Mutating a minibinder against a prophage antirepressor-like protein

A methionine on a beta strand lies amid the site studied here, on a prophage antirepressor-like protein from the Rhizobium/Agrobacterium group. Nonpolar side chains surround it, with an acidic loop and charged helix residues at the margins. All structures and binding effects below come from computation, and none has been measured.

Target sequence: MKLLATRTMTIDAHDEDVPVIRLRFVMKPDGSSYFLTSDVGKFLELNNTDTNDCLEILEHWGVPFVQETVTDRGKVIGPVGLITEPDYRKLAVRAADHRASL

Starting binder, 81 residues: QSLILRLIRNWKEFRNRGALYFAFDYYAKVLRRRIRRSGGKSKADKRMLEKLEALYARVEAQPEKIPEILAEAAAEEEAEQ

Computed backbone of the complex, before any changes:
């Protein structure tokens, strides 16, 4: 079985007060994409500082994810958490609601 | 350069709906931060945020037409420069 390779999108707002962000994702042969949960969690401010990932909160909120070994620019990494694009969108809404309740 | 044109460039590079949605979220966050820093006085950032949100709504309503929707938005942005 061939490991999925990450693609990396880096976005820079060119604003000294807004950090550059990264999204790594993998694409399955059917064209669907999965995002690395650590990158999504960093953007949504959900990451656990000890793990630099948000898997515990995904489990707590019942958001599905899988863990797979992937390659990143030819280097094997993982297992990493992977979340589908639709579940990212649900998570983003949930994270916004969570921030509003604090 | 317009954030709309940067977002369309990201689409052309990655051709990935999820990456596009993520870019929408990021740029909306940037614009809201700029508006807050200005005490609500940045009319240019408010107009850009409104355009971005309208574009996002169009894309979300018809994801199968993303290339056409973004091409139209790019033409509109270039015409306004």
């Amino acid at each position: 079985m061939k490991l999925l390779a990450t693609r990396t999108m880096t976005i820079d707002a060119h604003d000294e007060d807004v950090p550059v962000i990264r999204l790594r994702f993998v694409m399955k042969p059917d064209g669907s994409s999965y995002f690395l949960t650590s990158d999504v969690g960093k953007f949504l401010e959900l990451n656990n500082t000890d793990t630099n990932d948000c898997l515990e909160i995904l489990e707590h909120w019942g958001v599905p994810f899988v863990q797979e070994t992937v390659t990143d620019r030819g280097k094997v990494i993982g297992p990493v958490g992977l979340i589908t694009e639709p579940d990212y969108r649900k998570l983003a809404v949930r994270a916004a609601d969570h921030r509003a309740s604090l | 350069q317009s954030l709309i044109l940067r977002l369309i460039r990201n689409w052309k590079e990655f051709r990935n709906r999820g990456a596009l949605y993520f870019a929408f979220d990021y740029y909306a966050k940037v614009l809201r931060r700029r508006i807050r820093r200005s005490g609500g006085k940045s009319k240019a950032d408010k107009r850009m945020l409104e355009k971005l949100e309208a574009l996002y709504a169009r894309v979300e309503a018809q994801p199968e037409k993303i290339p056409e929707i973004l091409a139209e938005a790019a033409a509109e942005e270039e015409a306004e420069q």

The binder meets the site mainly through its second helix, with help from the first and third. Each step mutates the incumbent, the best design so far, and is compared with it. Mutations always refer to the binder. They come in groups, so attributing an outcome to any one of them is an inference.

The R17K+M48E variant is predicted to bind the target more tightly than the starting design. Lys17, early in helix 2, keeps the salt bridge that arginine made with target Glu85, and position 48 in helix 3 has no stable contact either way. Binder Leu3 and Arg6 newly reach target Ala13 and His14, but the mutated residues' own contacts do not explain the gain. Both mutations are carried forward.

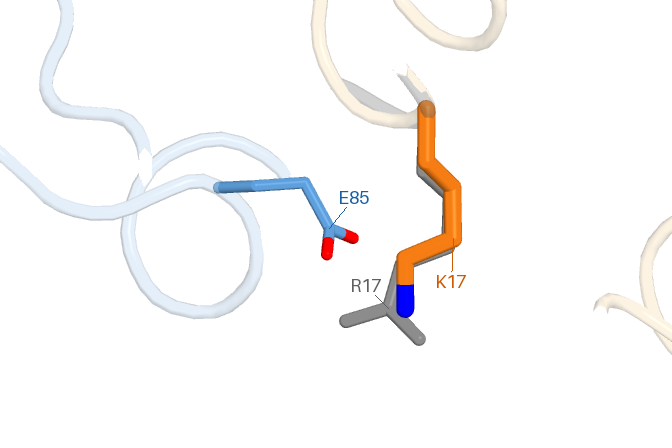
R17K beside target Glu85, with the old side chain gray, the new one orange and target residues blue. Only one of the repeated predictions is pictured each time, with dashes for its possible hydrogen bonds; the discussion ignores those that don't recur across predictions.

For N16V+A19V+D45A, the computed outcome is improved engagement of the target. In the loop before helix 2, Val16 trades asparagine's contact with target Phe25 and hydrogen bond to Ser33 for packing against Met27. Val19 meets target Met9 and Phe25 as alanine did, and may fill this nonpolar patch better. Position 45 remains outside the interface. This variant becomes the incumbent.

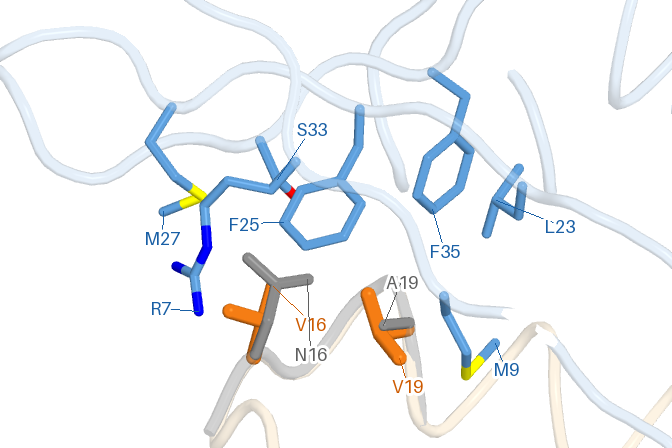
N16V and A19V near target Met9, Phe25, Met27 and Ser33.

When K17E+F22E is examined, the result is a large loss in predicted binding, and no reliable bound arrangement emerges. Binder Phe22 had rested among target Met9, Ile21, Leu23, Phe43 and Tyr88, where burying a carboxylate should be costly. Glu17 would also bring a like charge to target Glu85, lysine's former partner.

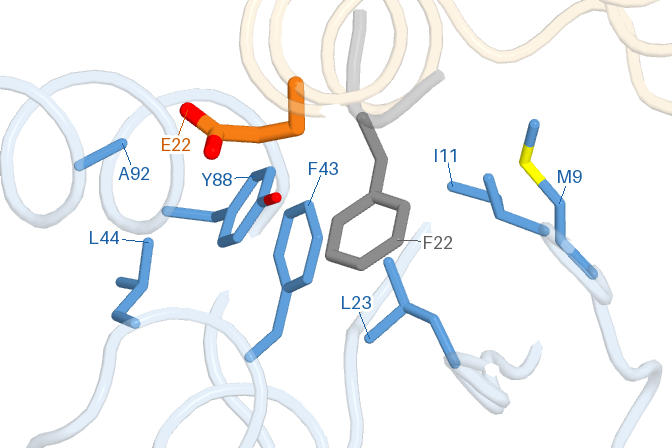
F22E among target Met9, Ile11, Leu23, Phe43 and Tyr88.

Put simply, R6V+F14Y+K29G is expected to make the binder stick much less tightly. In helix 1, Val6 cannot make arginine's hydrogen bond to target His14. Tyr14 keeps target Met9 and bonds to the Thr10 backbone, but leaves Thr8 and Phe25. Gly29 gives up lysine's contacts with target Phe43 and its salt bridge to Glu45, and may also destabilize helix 2.

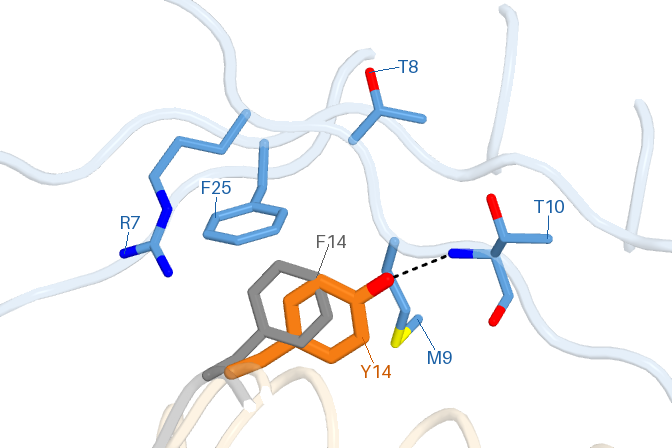
F14Y beside target Thr8, Met9, Thr10 and Phe25.

Variant F14H+F22V is predicted to enhance affinity. Binder His14 still lies against target Met9 and Phe25, and adds hydrogen bonds to Arg7 and the Thr8 backbone, so a small polar ring appears to suit this strand. Val22 releases target Ile21 and Phe43 but reaches Ile11 and Phe35, keeping the pocket's occupant nonpolar. Both mutations enter the incumbent.

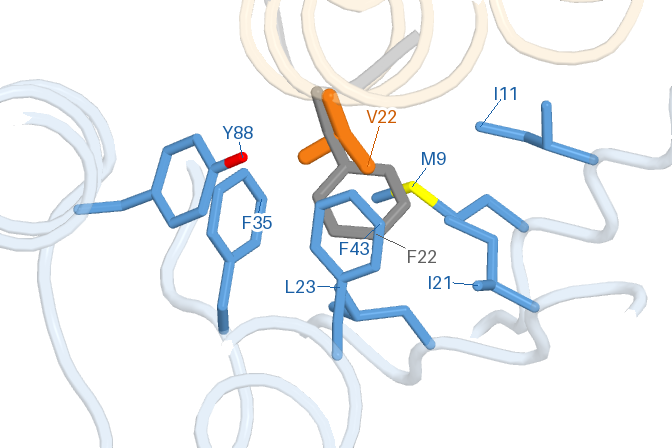
F22V among target Met9, Ile11, Leu23, Phe35, Phe43 and Tyr88.

The modelled complex with E13K+V19A is much weaker than the incumbent's. Binder Glu13 only grazed target Thr10, and lysine makes no lasting contact. Ala19 retains target Met9 but loses Phe25, while binder His14 loses hydrogen bonds to target Arg7 and Thr8. Valine's bulk may help seat this part of the binder.

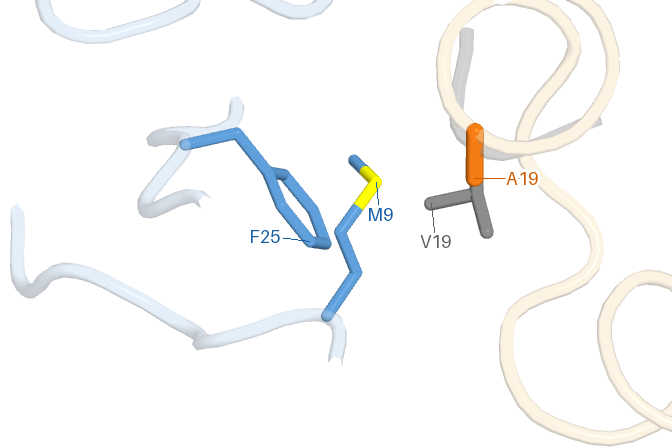
V19A beside target Met9 and Phe25.

The predicted outcome of H14Y+R33P is a large loss of engagement. Tyr14 keeps the nonpolar contacts and the bond to the target's Thr8 backbone, but not the bonds to Arg7. Pro33 abandons arginine's contacts with target Val18 and the Asp17 backbone. The binder also shifts on the target, plausibly because proline distorts helix 2.

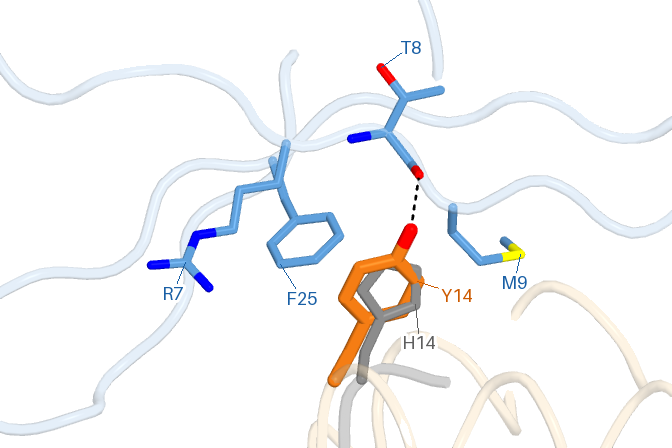
H14Y beside target Arg7, Thr8, Met9 and Phe25.

For G18M+Y21K, computed binding falls far below the incumbent's. Met18 presses against target Ser33, Tyr34, Phe35 and Glu85, which glycine at most brushed, so the added contact may amount to crowding. Binder Tyr21 had lain against target Glu85 and Arg89. Lysine stays there and reaches Tyr88, but puts a positive charge close to the arginine.

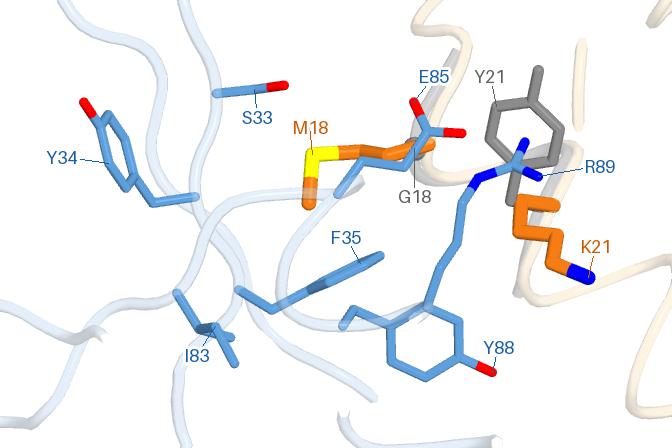
G18M and Y21K near target Ser33, Tyr34, Phe35, Glu85, Tyr88 and Arg89.

H14Y+V22Y is expected to make the binder hold the target less tightly. Tyr14 again lacks histidine's hydrogen bonds to target Arg7. Tyr22 gains target Ile21 and Phe43 and loses Ile11. The pocket accommodates a ring, as it did phenylalanine, but the broader contact does not rescue this pair.

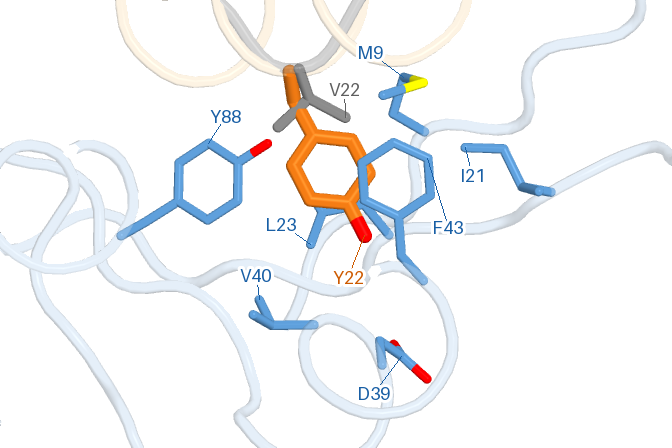
V22Y among target Met9, Ile21, Leu23, Phe43 and Tyr88.

Variant L3A+N10H+Y26R is computed to lower affinity sharply. Ala3 loses a marginal contact with target Ala13, and His10 meets target Ile11 as asparagine did. The larger change is in the middle of helix 2, where Tyr26 had hydrogen bonded to the backbone of target Ala13, Val18 and Pro19. Arg26 loses those bonds and keeps only the packing against Ile11, Ile21 and Phe43, a poor setting for a charge.

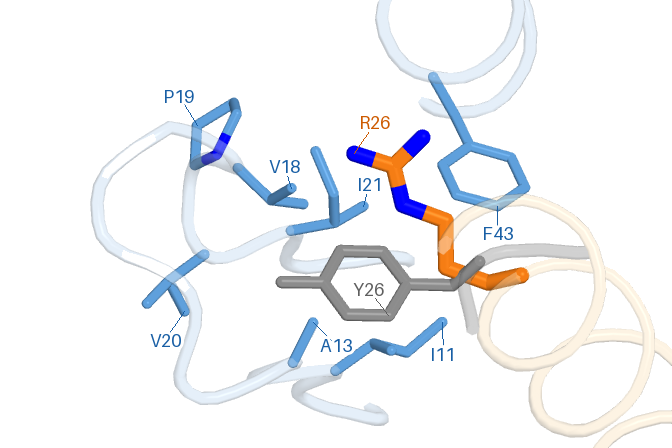
Y26R among target Ile11, Ala13, Val18, Pro19, Ile21 and Phe43.

The V30Y+R37Y variant is predicted to form a weaker complex than the incumbent. Tyr30 keeps valine's contacts with target Ala13, Asp15 and Val18 and adds a hydrogen bond to Asp15. Farther along helix 2, Tyr37 loses arginine's salt bridge to target Asp17. The new bond may not make up for the lost charge pair at this acidic loop.

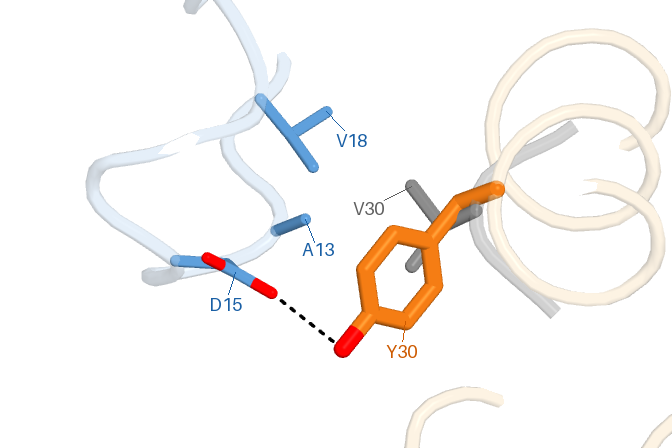
V30Y beside target Ala13, Asp15 and Val18.

With H14F+V16T, the computed outcome is much poorer engagement. Phe14 lies along target Arg7, Thr8, Met9 and Phe25 but makes none of histidine's hydrogen bonds. Thr16, similar to valine in shape but more polar, scarcely reaches target Met27 and Ser33 and leaves Phe25. The salt bridge from binder Lys17 to target Glu85 also disappears.

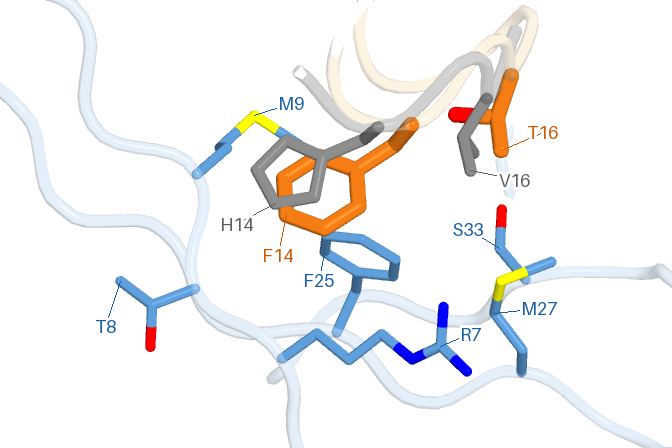
H14F and V16T near target Arg7, Thr8, Met9, Phe25, Met27 and Ser33.

Examining V16N+V19A gives a large predicted loss against the incumbent. Both mutations restore starting residues. Asn16 regains its hydrogen bond to target Ser33 but leaves Phe25 and Met27, and Ala19 also leaves Phe25. Together with the earlier gain when these valines came in, this suggests that the patch favors nonpolar cover over a hydrogen bond.

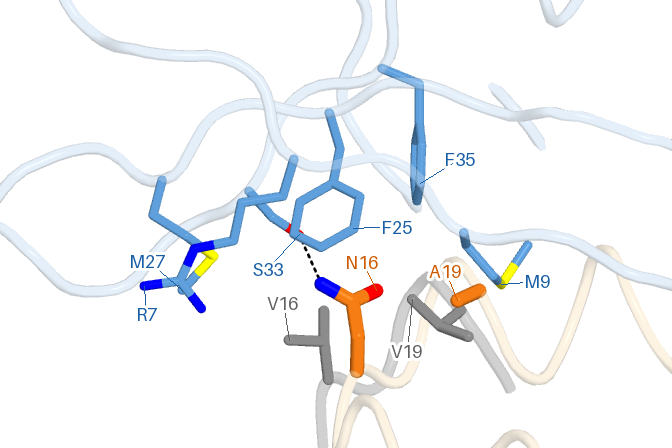
V16N and V19A near target Met9, Phe25, Met27 and Ser33.

In short, V22E+E60Y is expected to make the binder stick far less well, and the model cannot place it with confidence. Glu22 again directs a charge at the nonpolar pocket around target Met9, Leu23 and Tyr88. In helix 3, Tyr60 removes the carboxylate that paired with target Arg89. The recurrence of this failure points toward Glu22.

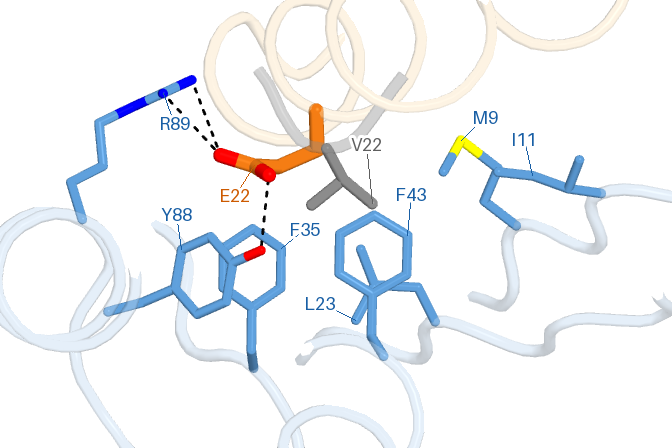
V22E among target Met9, Ile11, Leu23, Phe35, Phe43 and Tyr88.

Variant K17R+Y26R is predicted to be strongly affinity-lowering. Arg17 touches target Glu85 without a salt bridge, although it formed one in the starting design. Arg26 bonds to the target's Pro19 backbone but loses tyrosine's contacts with Asp12, Ala13 and Val18. Since arginine has already served at position 17, position 26 is the likelier cause.

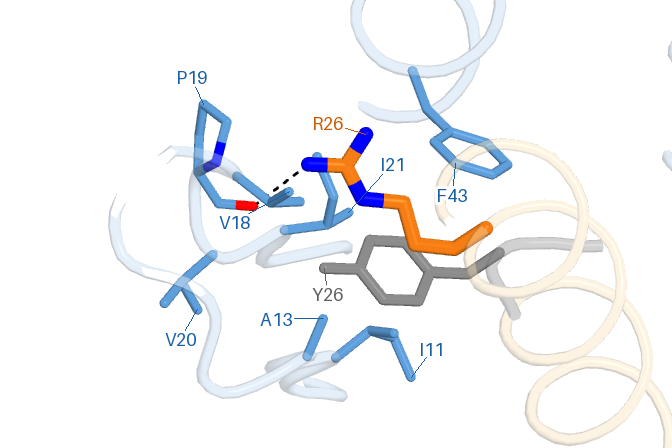
Y26R beside target Ile11, Ala13, Val18, Pro19, Ile21 and Phe43.

The V16A+Y26E variant binds far less tightly than the incumbent in the model. Ala16 reaches target Met27 but no longer Phe25. Glu26 stays against target Ile11, Ile21 and Phe43 without any of tyrosine's backbone hydrogen bonds. Neither charge appears able to stand in for the phenol ring.

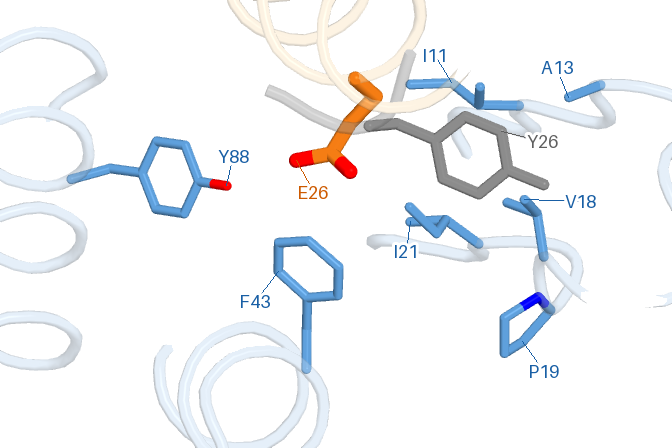
Y26E among target Ile11, Ala13, Val18, Pro19, Ile21 and Phe43.

For H14Y+D25N, the predicted effect on engagement is a steep decline. Tyr14 bonds to the backbone of target Thr8 and Thr10 but loses Arg7 and Phe25. In helix 2, Asn25 still touches target Phe43 but lacks aspartate's hydrogen bond to Tyr88, perhaps because an amide is a weaker acceptor than a carboxylate.

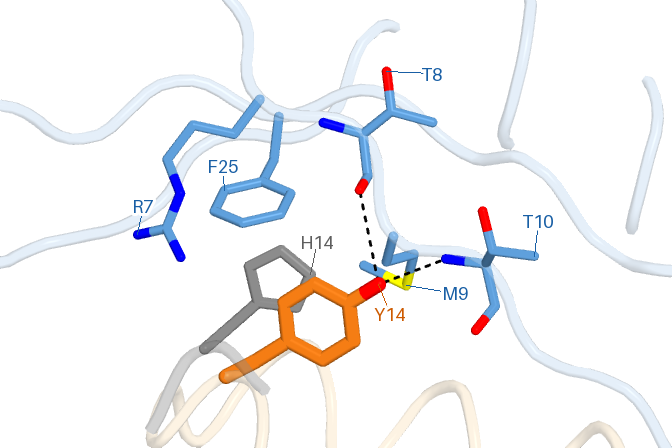
H14Y near target Arg7, Thr8, Met9, Thr10 and Phe25.

Binding computed for E13K+Y56F+E60R is far weaker than the incumbent's. Lys13 again finds no stable partner. In helix 3, Phe56 touches target Arg89 but lacks the hydroxyl that bonded to it, and Arg60 replaces a salt bridge to that residue with no lasting contact. Binder Asp25 pairs with Arg89 instead, apparently without making up the difference.

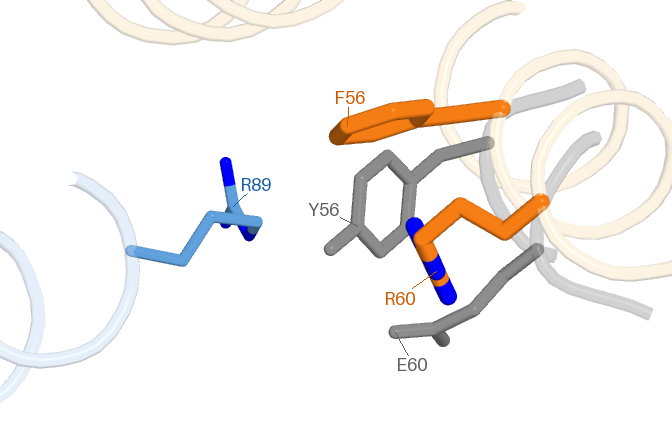
Y56F and E60R beside target Arg89.

Put plainly, V16L+D25N+Y26F is expected to loosen the binder's hold greatly. Leu16 keeps valine's contacts with target Phe25 and Met27, while Asn25 again lacks the bond to target Tyr88. Phe26 preserves most of tyrosine's packing but, without the hydroxyl, loses the bonds to the target backbone. Salt bridges to target Glu45 and Glu85 also lapse. The pattern suggests that packing alone is insufficient here.

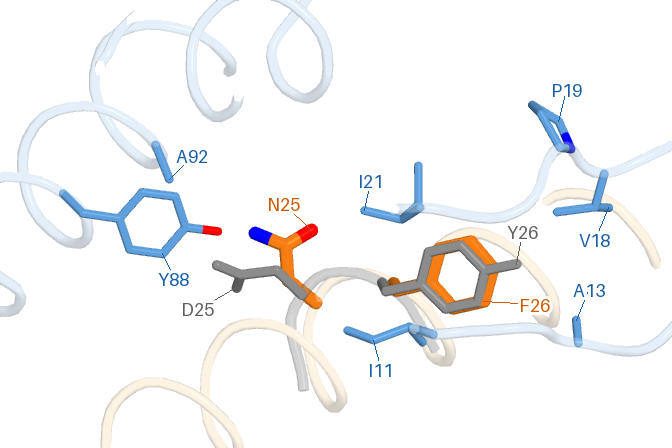
Y26F and D25N near target Ile11, Ala13, Val18, Pro19, Ile21 and Tyr88.

The best design overall is the incumbent established by F14H+F22V. It differs from the start by F14H+N16V+R17K+A19V+F22V+D45A+M48E, is predicted to bind far better, and has a confidently modelled interface.

Final binder sequence: QSLILRLIRNWKEHRVKGVLYVAFDYYAKVLRRRIRRSGGKSKAAKRELEKLEALYARVEAQPEKIPEILAEAAAEEEAEQ

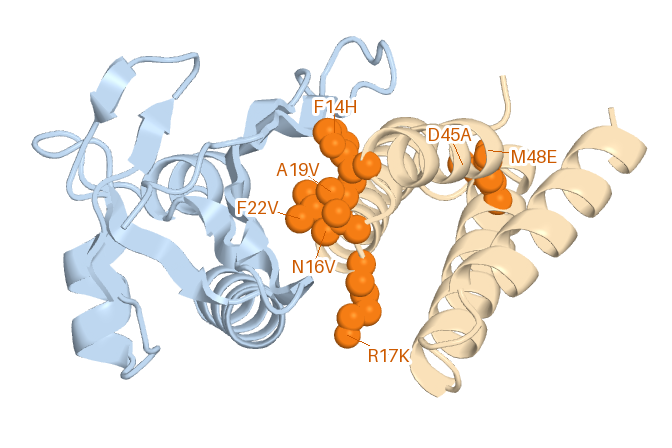
The whole final complex, with the target pale blue, the binder pale orange and side chains that differ from the start as orange spheres.

The predictions favor a nonpolar center held in place by specific hydrogen bonds. Binder position 22 needs an uncharged, hydrophobic side chain for the pocket around target Met9, Leu23 and Tyr88, and the best design uses valine. Valines at binder positions 16 and 19 cover target Met9, Phe25 and Met27. Tyrosine is favored at 26, where it both packs and bonds to the target's loop backbone, histidine at 14 for target Arg7 and Thr8, and aspartate at 25 for target Tyr88.

At the margins, the predictions favor complementary charge. Binder Lys17 and Lys29 meet target Glu85 and Glu45, binder Arg33, Arg34 and Arg37 face the acidic loop, and binder Tyr21, Tyr56 and Glu60 engage target Arg89. With the caution that no mutation was tested alone, they disfavor charge at binder positions 22 and 26, smaller or polar residues in place of Val16 and Val19, bulk at 18, positive charge near target Arg89, and proline or glycine substitutions in helix 2.